Q: The target is a tetrapyrrole biosynthesis glutamyl-tRNA reductase dimerisation domain-containing protein, or possibly one domain of it.

Its sequence is: MIKSEMGSVSMRGTTPVLISELALAMKSLRESLAKRYGEVATEEMISRAMEASKAEGDINEIMSDLIDDVLFKILPKANINKDNIREMPQALKEVLRKMLEDMIMH

The starting binder is a nanobody: EVQLVESGGGLVQPGGSLTLSCAASGSISNIYVMAWYRQAPGKKRELVAGIRDDGRTIYADSVKGRFTISRDNAKNSVYLQMNSLRAEDTAVYYCAVTRYDDLGLFHWGQGTLVTVSS

Computed backbone of the complex, before any changes:
Amino acid sequence: MIKSEMGSVSMRGTTPVLISELALAMKSLRESLAKRYGEVATEEMISRAMEASKAEGDINEIMSDLIDDVLFKILPKANINKDNIREMPQALKEVLRKMLEDMIMH
Amino acid sequence: EVQLVESGGGLVQPGGSLTLSCAASGSISNIYVMAWYRQAPGKKRELVAGIRDDGRTIYADSVKGRFTISRDNAKNSVYLQMNSLRAEDTAVYYCAVTRYDDLGLFHWGQGTLVTVSS
């Protein structure tokens, strides 16, 4: 099981199971993002996240740079489907909003 | 609905300075980021500078050291100080904002023209 909250990640399980859980999460995320932002922006975001996962240095700065690139460089170019914004559950919107707030400078 | 009003554009000589301003109004209680983009004739719109509500900034490489973005959260306004202007800075400059509720959907101003010419 992979569990992520407030800048911390915990992992339990064997290596094959953890990799399969990552793949399922990636598949689900890819599908959700593509419905909202289109496939091009989705693959740009995922590619940029993979770069960040390999980066060395201060993790807070690495994640802040990732968020900057997504917000200012990738999302403004995306073909946003406004109908899918309305379909996102309000609880999920609130979680994402709070995650963005919490990742900004503590 | 968010309304954005840009001002401060104009004609200026190379090496000169201008300050662009943008004021947001309407449904503005939760603005997360404010930014300036520009679009020159025949080119795609590009990021110039962005600023988050906590003051963290990002700049295009082409403007680092010459342009400074700032924001006044109380006035929901963003500013772009442009110094050492060059002919290649000629463009329509757009103010843009996104709110926490929008999650990356940008609201755009109408643009203000900056012309840098001898």

Where does the nanobody sit?

A: It covers a mostly helical surface, where the target's hydrophobic Leu71, Phe72 and Ile104 lie among charged residues such as Asp68 and Arg97. All structures and binding changes here are computed predictions, not measurements. Numbering runs sequentially along each chain, without an antibody scheme. Each round is compared with the parent, the best design so far.

Q: Round 1 makes Tyr32→Leu in the binding loop CDR1 and Arg52→Tyr in CDR2. What happens?

A: Predicted binding is stronger, and both substitutions enter the parent. Arg52 forms a salt bridge with target Asp68; Tyr52 hydrogen-bonds to it instead, keeps contact with target Phe72 and Ile104, and adds Leu71. Leu32 still meets target Leu71 but leaves Ile104. A ring with a polar tip plausibly suits this border between hydrophobic and charged surface, though neither substitution can be credited alone.

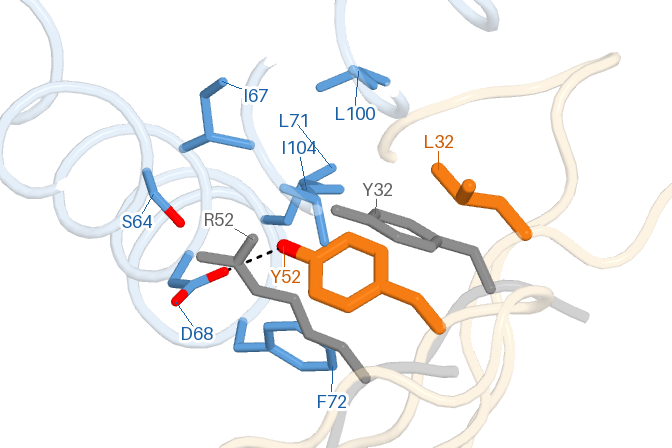
Arg52→Tyr and Tyr32→Leu, with old side chains gray, new ones orange, and target residues including Asp68, Leu71 and Phe72 blue. Each close-up shows one of several predicted models, with close polar atoms joined by dashes; some don't hold up in repeat predictions, and the text doesn't count them.

Q: What about Arg56→Leu in CDR2 with Gly104→Phe in CDR3?

A: Predicted binding is far weaker, so the parent stays. Arg56 pairs with target Asp68 and hydrogen-bonds to Ser64, while Gly104 just grazes target Tyr37, Leu75 and Ile80. The variant cannot be placed reliably, so lost charge pairing and crowding by the new ring are only possible explanations.

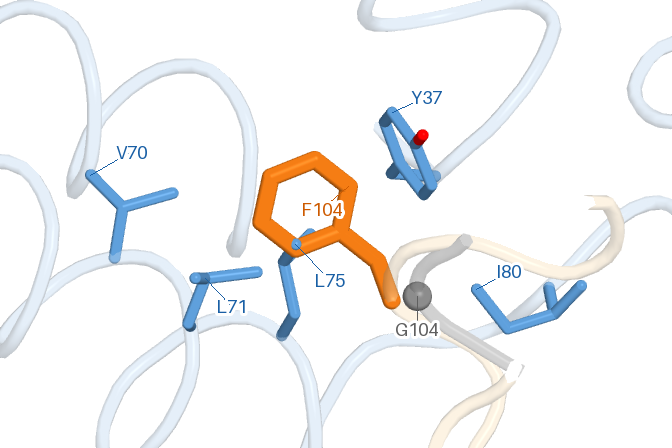
Gly104→Phe laid onto the parent's pose, near target Tyr37, Leu75 and Ile80.

Q: Round 3 changes two CDR2 residues, Tyr52→Val and Arg56→Lys. How does it fare?

A: The pair is predicted to destabilize the complex greatly and is dropped. Both original residues engage target Asp68, and the new contacts are uncertain. Valine lacks tyrosine's reach and hydroxyl, while lysine keeps the charge without arginine's broad hydrogen-bonding group. Either could be responsible.

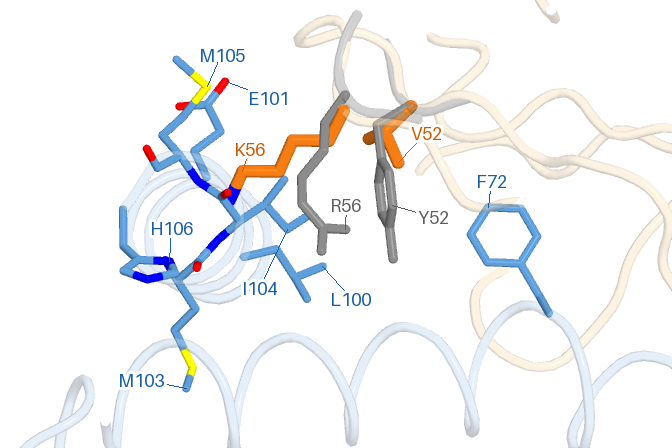
Tyr52→Val and Arg56→Lys laid onto the parent's pose, near target Phe72, Met103 and Ile104.

Q: And Tyr52→Met with Leu105→Trp in CDR3?

A: Predicted binding is much weaker, leaving the parent unchanged. Methionine cannot reproduce Tyr52's hydrogen bond to target Asp68, and tryptophan may be too bulky where Leu105 rests against target Ile80 and Lys82. Without a dependable structure, both remain inferences.

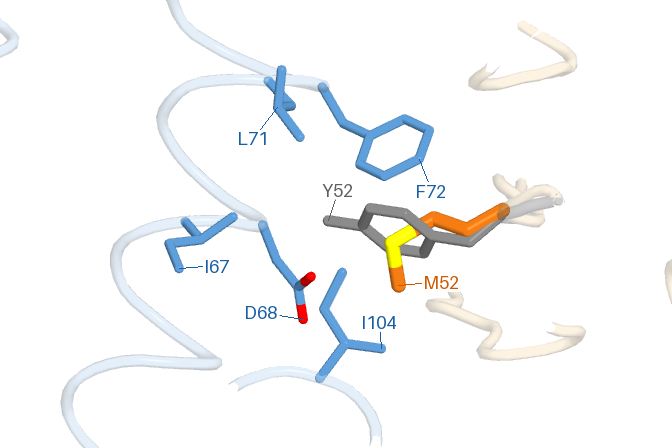
Tyr52→Met overlaid on the parent's pose, beside target Asp68, Leu71 and Phe72.

Q: Round 5 combines Asp54→Ser in CDR2 with Tyr100→Leu in CDR3. What follows?

A: They are predicted to stabilize the complex, and both are carried forward. Ser54 settles against target Ile104, which Asp54 hardly reaches. The binder's Leu100 retains the tyrosine's contact with target Arg97 and adds Lys93 and Leu96. Nearby, binder Asp53 gains a salt bridge to target Arg97, and binder Leu32 shifts from target Leu71 to target Leu100. Removing a charge beside hydrophobic surface and improving the fit of CDR3 may both contribute.

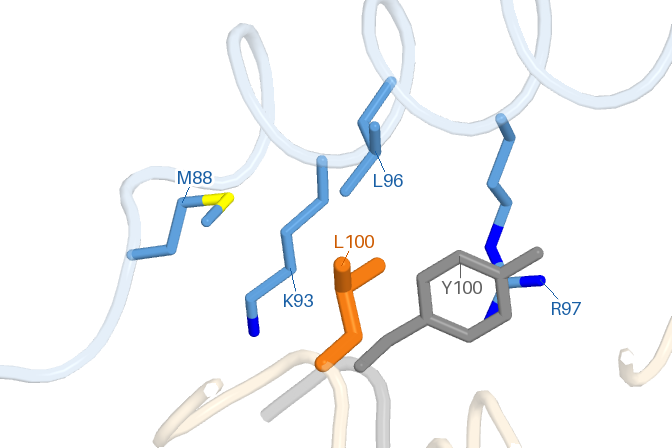
Tyr100→Leu with target Met88, Lys93, Leu96 and Arg97.

Q: What do Gly50→Asp in CDR2 and Leu103→Ile in CDR3 do?

A: They make predicted binding far weaker and are discarded. Gly50 lightly touches target Phe72, so aspartate may push a charge against that ring. Leu103 contacts target Leu71 and Met88 and makes backbone hydrogen bonds to target Arg36 and Tyr37, which isoleucine's branching near the backbone might disturb. No trustworthy pose emerges to distinguish these ideas.

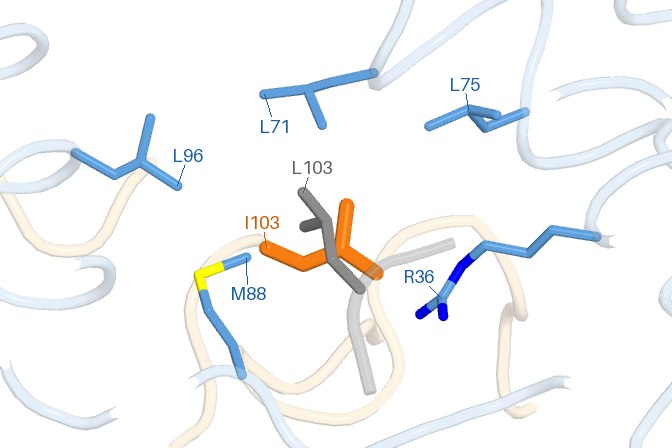
Leu103→Ile laid onto the parent's pose, near target Arg36, Leu71 and Met88.

Q: Round 7 brings Asp53→Pro in CDR2 and Asp101→Lys in CDR3. What is the result?

A: Predicted binding is weaker, so both aspartates stay. Pro53 loses the salt bridge to target Arg97. Lys101 gives up a salt bridge to target Lys93 and a backbone hydrogen bond with Met88. Although Asp101 lies close to the target's like-charged Glu87, the combined losses seem to outweigh any relief of that repulsion.

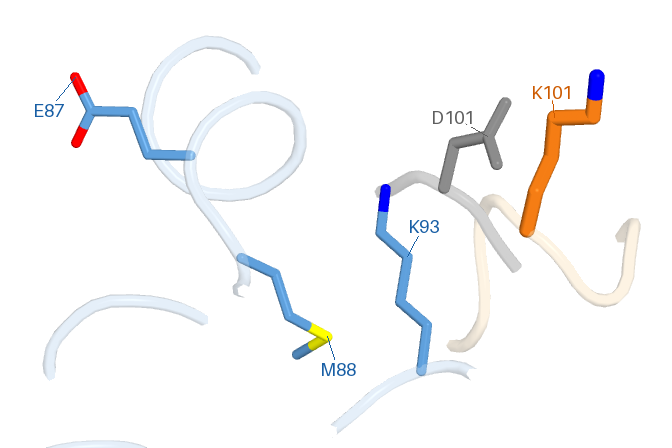
Asp101→Lys with target Glu87, Met88 and Lys93.

Q: How about Leu105→Asp alone?

A: Predicted binding is about the same, and the parent keeps leucine. Nonpolar contacts with target Ile80 and Lys82 give way to a salt bridge with Lys82 and contact with Ile85. Lysine offers both a hydrocarbon stem and a charged tip, which may explain why either partner serves.

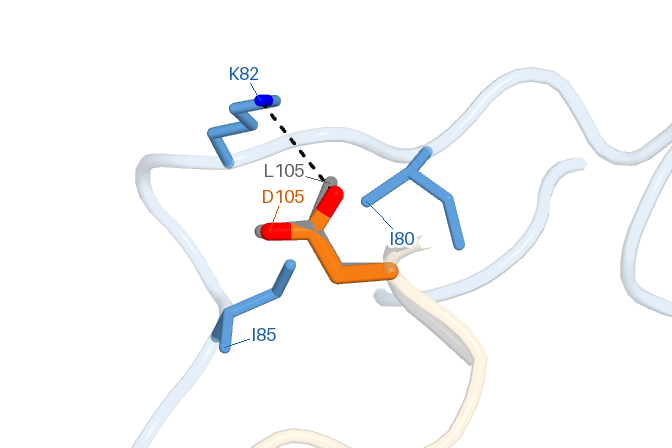
Leu105→Asp with target Ile80, Lys82 and Ile85.

Q: Round 9 makes Ile58→Val in CDR2. What does that do?

A: It leaves predicted binding essentially unchanged and is not adopted. Valine touches target Asp68 and Phe72 just as isoleucine does, suggesting that the extra carbon adds little.

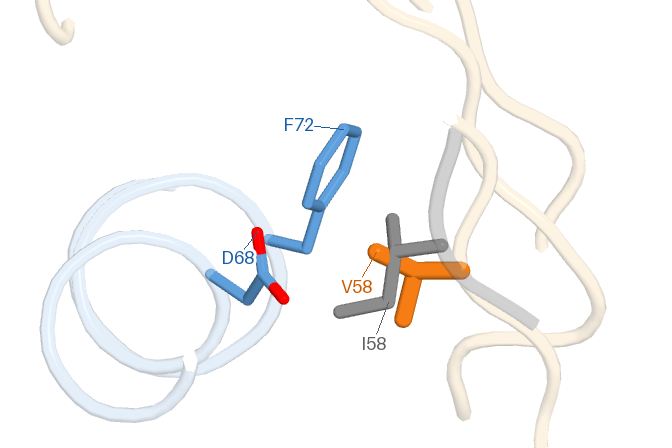
Ile58→Val with target Asp68 and Phe72.

Q: What happens with Arg56→Met?

A: This single substitution is predicted to destabilize the complex severely, so arginine remains. In the parent it lies along target Met103 and Ile104 while pairing with Asp68. The variant has no reliable placement, but methionine offers a long nonpolar chain with no charge, which points to arginine's charged end as the important part.

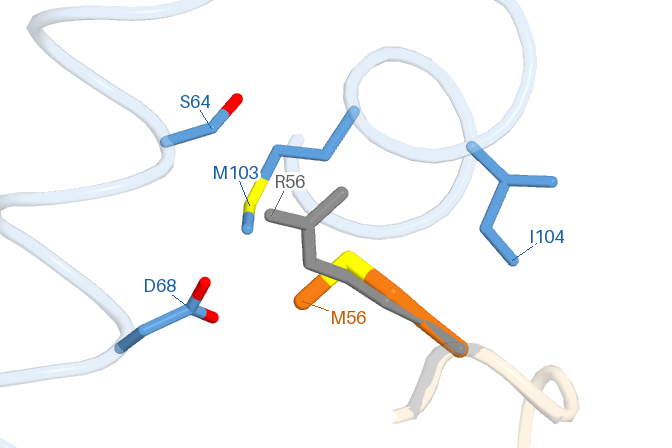
Arg56→Met overlaid on the parent's pose, near target Asp68, Met103 and Ile104.

Q: Round 11 pairs Ala35→Val in CDR1 with Gly50→Trp. How does that turn out?

A: Predicted binding is far weaker, and neither is kept. Ala35 sits against target Phe72, and Gly50 brushes the same ring. These small residues probably leave a hollow for it that larger ones would fill, although the variant's structure is too uncertain to show this.

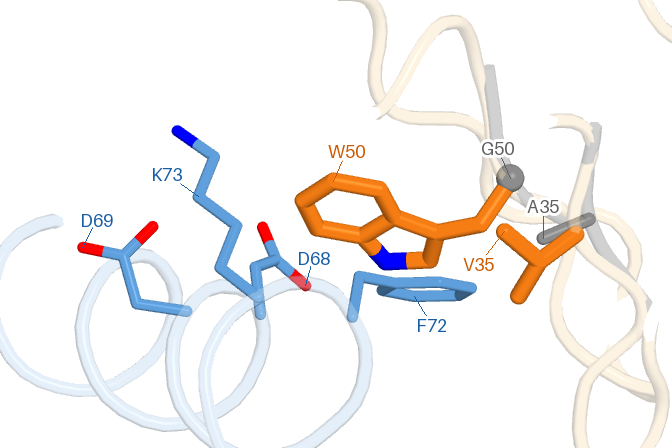
Gly50→Trp and Ala35→Val laid onto the parent's pose, near target Asp68, Phe72 and Lys73.

Q: And Asp102→Tyr in CDR3?

A: Predicted binding is stronger, and this becomes the parent. Asp102 only skims target Arg36 and Ile85, whereas Tyr102 lies against the target loop of Ile85, Arg86 and Glu87. The ring likely supplies useful contact area, and removing a negative charge near target Glu87 may also help.

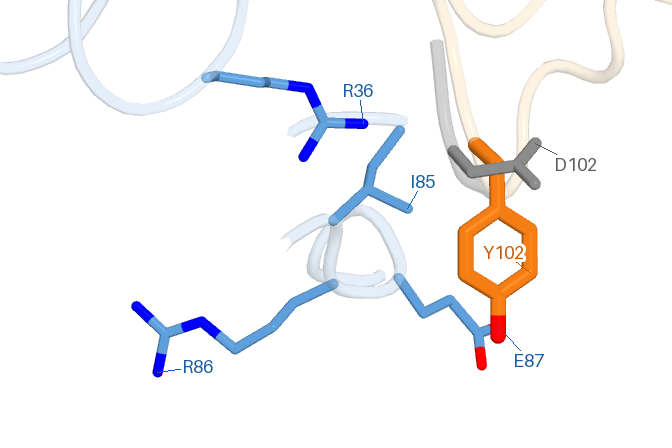
Asp102→Tyr with target Arg36, Ile85, Arg86 and Glu87.

Q: Round 13 restores two starting residues through Leu32→Tyr and Tyr52→Arg. What is the effect?

A: The reversal is predicted to destabilize the complex, so the parent stands. Tyr32 gains a hydrogen bond to target Glu101, and Arg52 regains its salt bridge to target Asp68. However, binder Ser54 leaves target Ile104, binder Arg56 leaves target Met103, and binder Leu103 loses its backbone bond to target Arg36. The local polar gains may come at the expense of the wider fit.

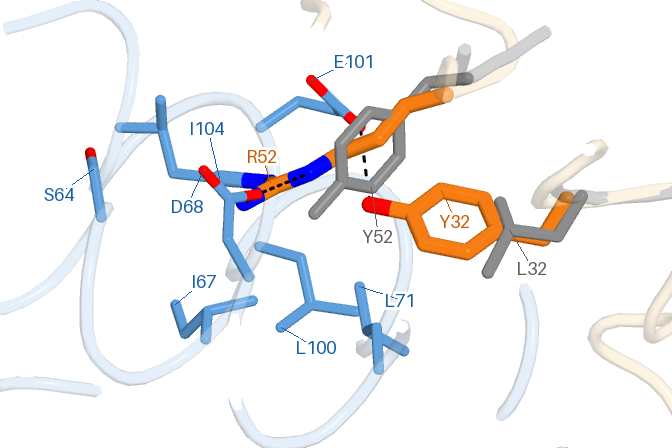
Tyr52→Arg and Leu32→Tyr with target Asp68, Leu71, Leu100 and Glu101.

Q: What about Gly50→Ala with Ile58→Phe?

A: Predicted binding is much weaker, and the pair is set aside. Ala50 meets target Phe72 more fully than glycine does, and Phe58 adds target Lys73 to the contacts with Asp68 and Phe72. Yet binder Ala35 loses target Phe72, and the binder's framework Leu47 loses target Lys73. Extra bulk may prop this helix away from its other partners.

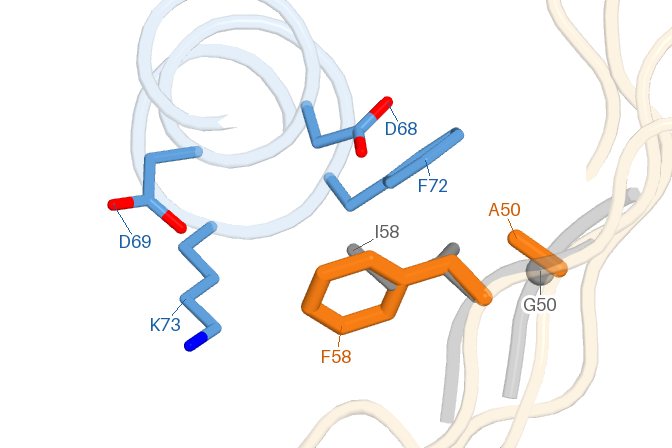
Ile58→Phe and Gly50→Ala with target Asp68, Phe72 and Lys73.

Q: Round 15 makes Arg56→Gln. How does it compare?

A: Predicted binding is far weaker, so Arg56 stays. Glutamine can hydrogen-bond but cannot replace the salt bridge to target Asp68, and it may be too short to reach target Met103. Its actual contacts are unresolved, but as with methionine, the result suggests a need for arginine's charge and reach.

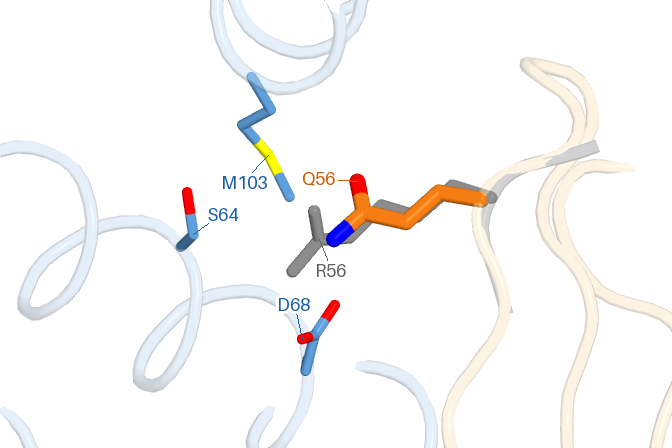
Arg56→Gln laid onto the parent's pose, near target Ser64, Asp68 and Met103.

Q: What comes of Met34→Phe in CDR1 with Phe106→Ala in CDR3?

A: Together they are predicted to destabilize the complex greatly and are not retained. Binder residue 34 scarcely reaches target Phe72 in either form. Phe106 spans target Leu75 and Pro76, while alanine reaches only Pro76, and binder Leu103 loses its backbone bond to target Arg36. Lost hydrophobic cover is a plausible cause, but Phe34 could also disturb the nanobody's core.

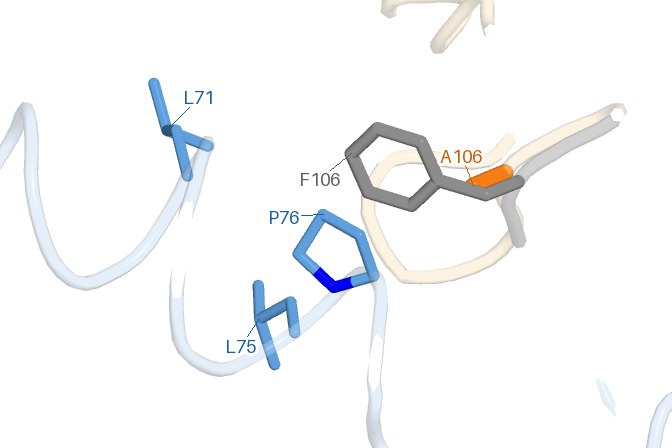
Phe106→Ala with target Leu71, Leu75 and Pro76.

Q: Round 17 makes Gly104→Val. What happens?

A: Predicted binding is weaker, and glycine is kept. Valine makes firmer contact with target Tyr37, but neighbouring binder Leu103 loses its backbone hydrogen bonds to target Arg36 and Tyr37. Glycine's small size or flexibility probably lets the loop form those bonds.

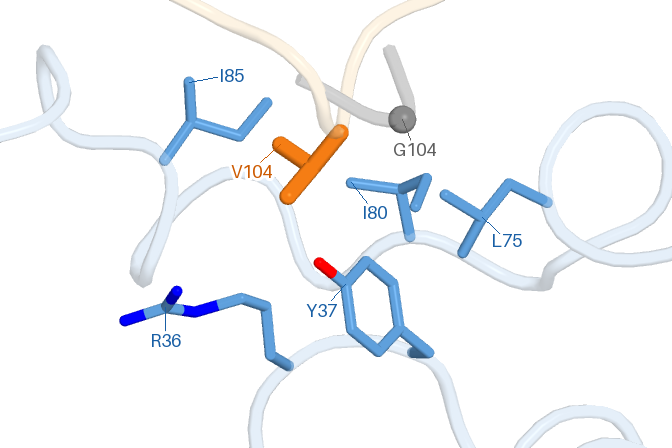
Gly104→Val with target Arg36, Tyr37, Leu75 and Ile80.

Q: Which design is best overall?

A: The round 12 design, whose predicted binding is far stronger than the starting nanobody's and whose interface is modelled with confidence. It carries Tyr32→Leu, Arg52→Tyr, Asp54→Ser, Tyr100→Leu and Asp102→Tyr.

Its sequence is: EVQLVESGGGLVQPGGSLTLSCAASGSISNILVMAWYRQAPGKKRELVAGIYDSGRTIYADSVKGRFTISRDNAKNSVYLQMNSLRAEDTAVYYCAVTRLDYLGLFHWGQGTLVTVSS

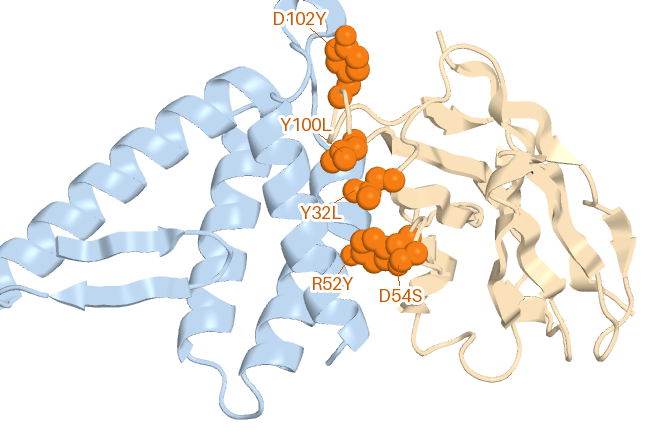
The final complex, with the target pale blue, the binder pale orange, and side chains that differ from the start as orange spheres.

Q: So what does this target want from a binder?

A: The predictions favor room for target Phe72 and polar partners for target Asp68. On the binder, that means small residues at 35 and 50, isoleucine or valine at 58, tyrosine at 52 together with leucine at 32, and, most clearly, arginine at 56. Serine at 54 and leucine at 100 are favored as a pair, as are the aspartates at 53 and 101 that face target Arg97 and Lys93.

Along the rest of CDR3, the predictions favor tyrosine at 102 against the target loop, leucine and glycine at 103 and 104 to preserve the backbone hydrogen bonds, and probably a large hydrophobic residue at 106. Position 105 accepts leucine or aspartate. The changes to avoid are replacing Arg56, adding bulk around target Phe72, and enlarging binder Gly104, where a new side-chain contact can cost the backbone bonds next door.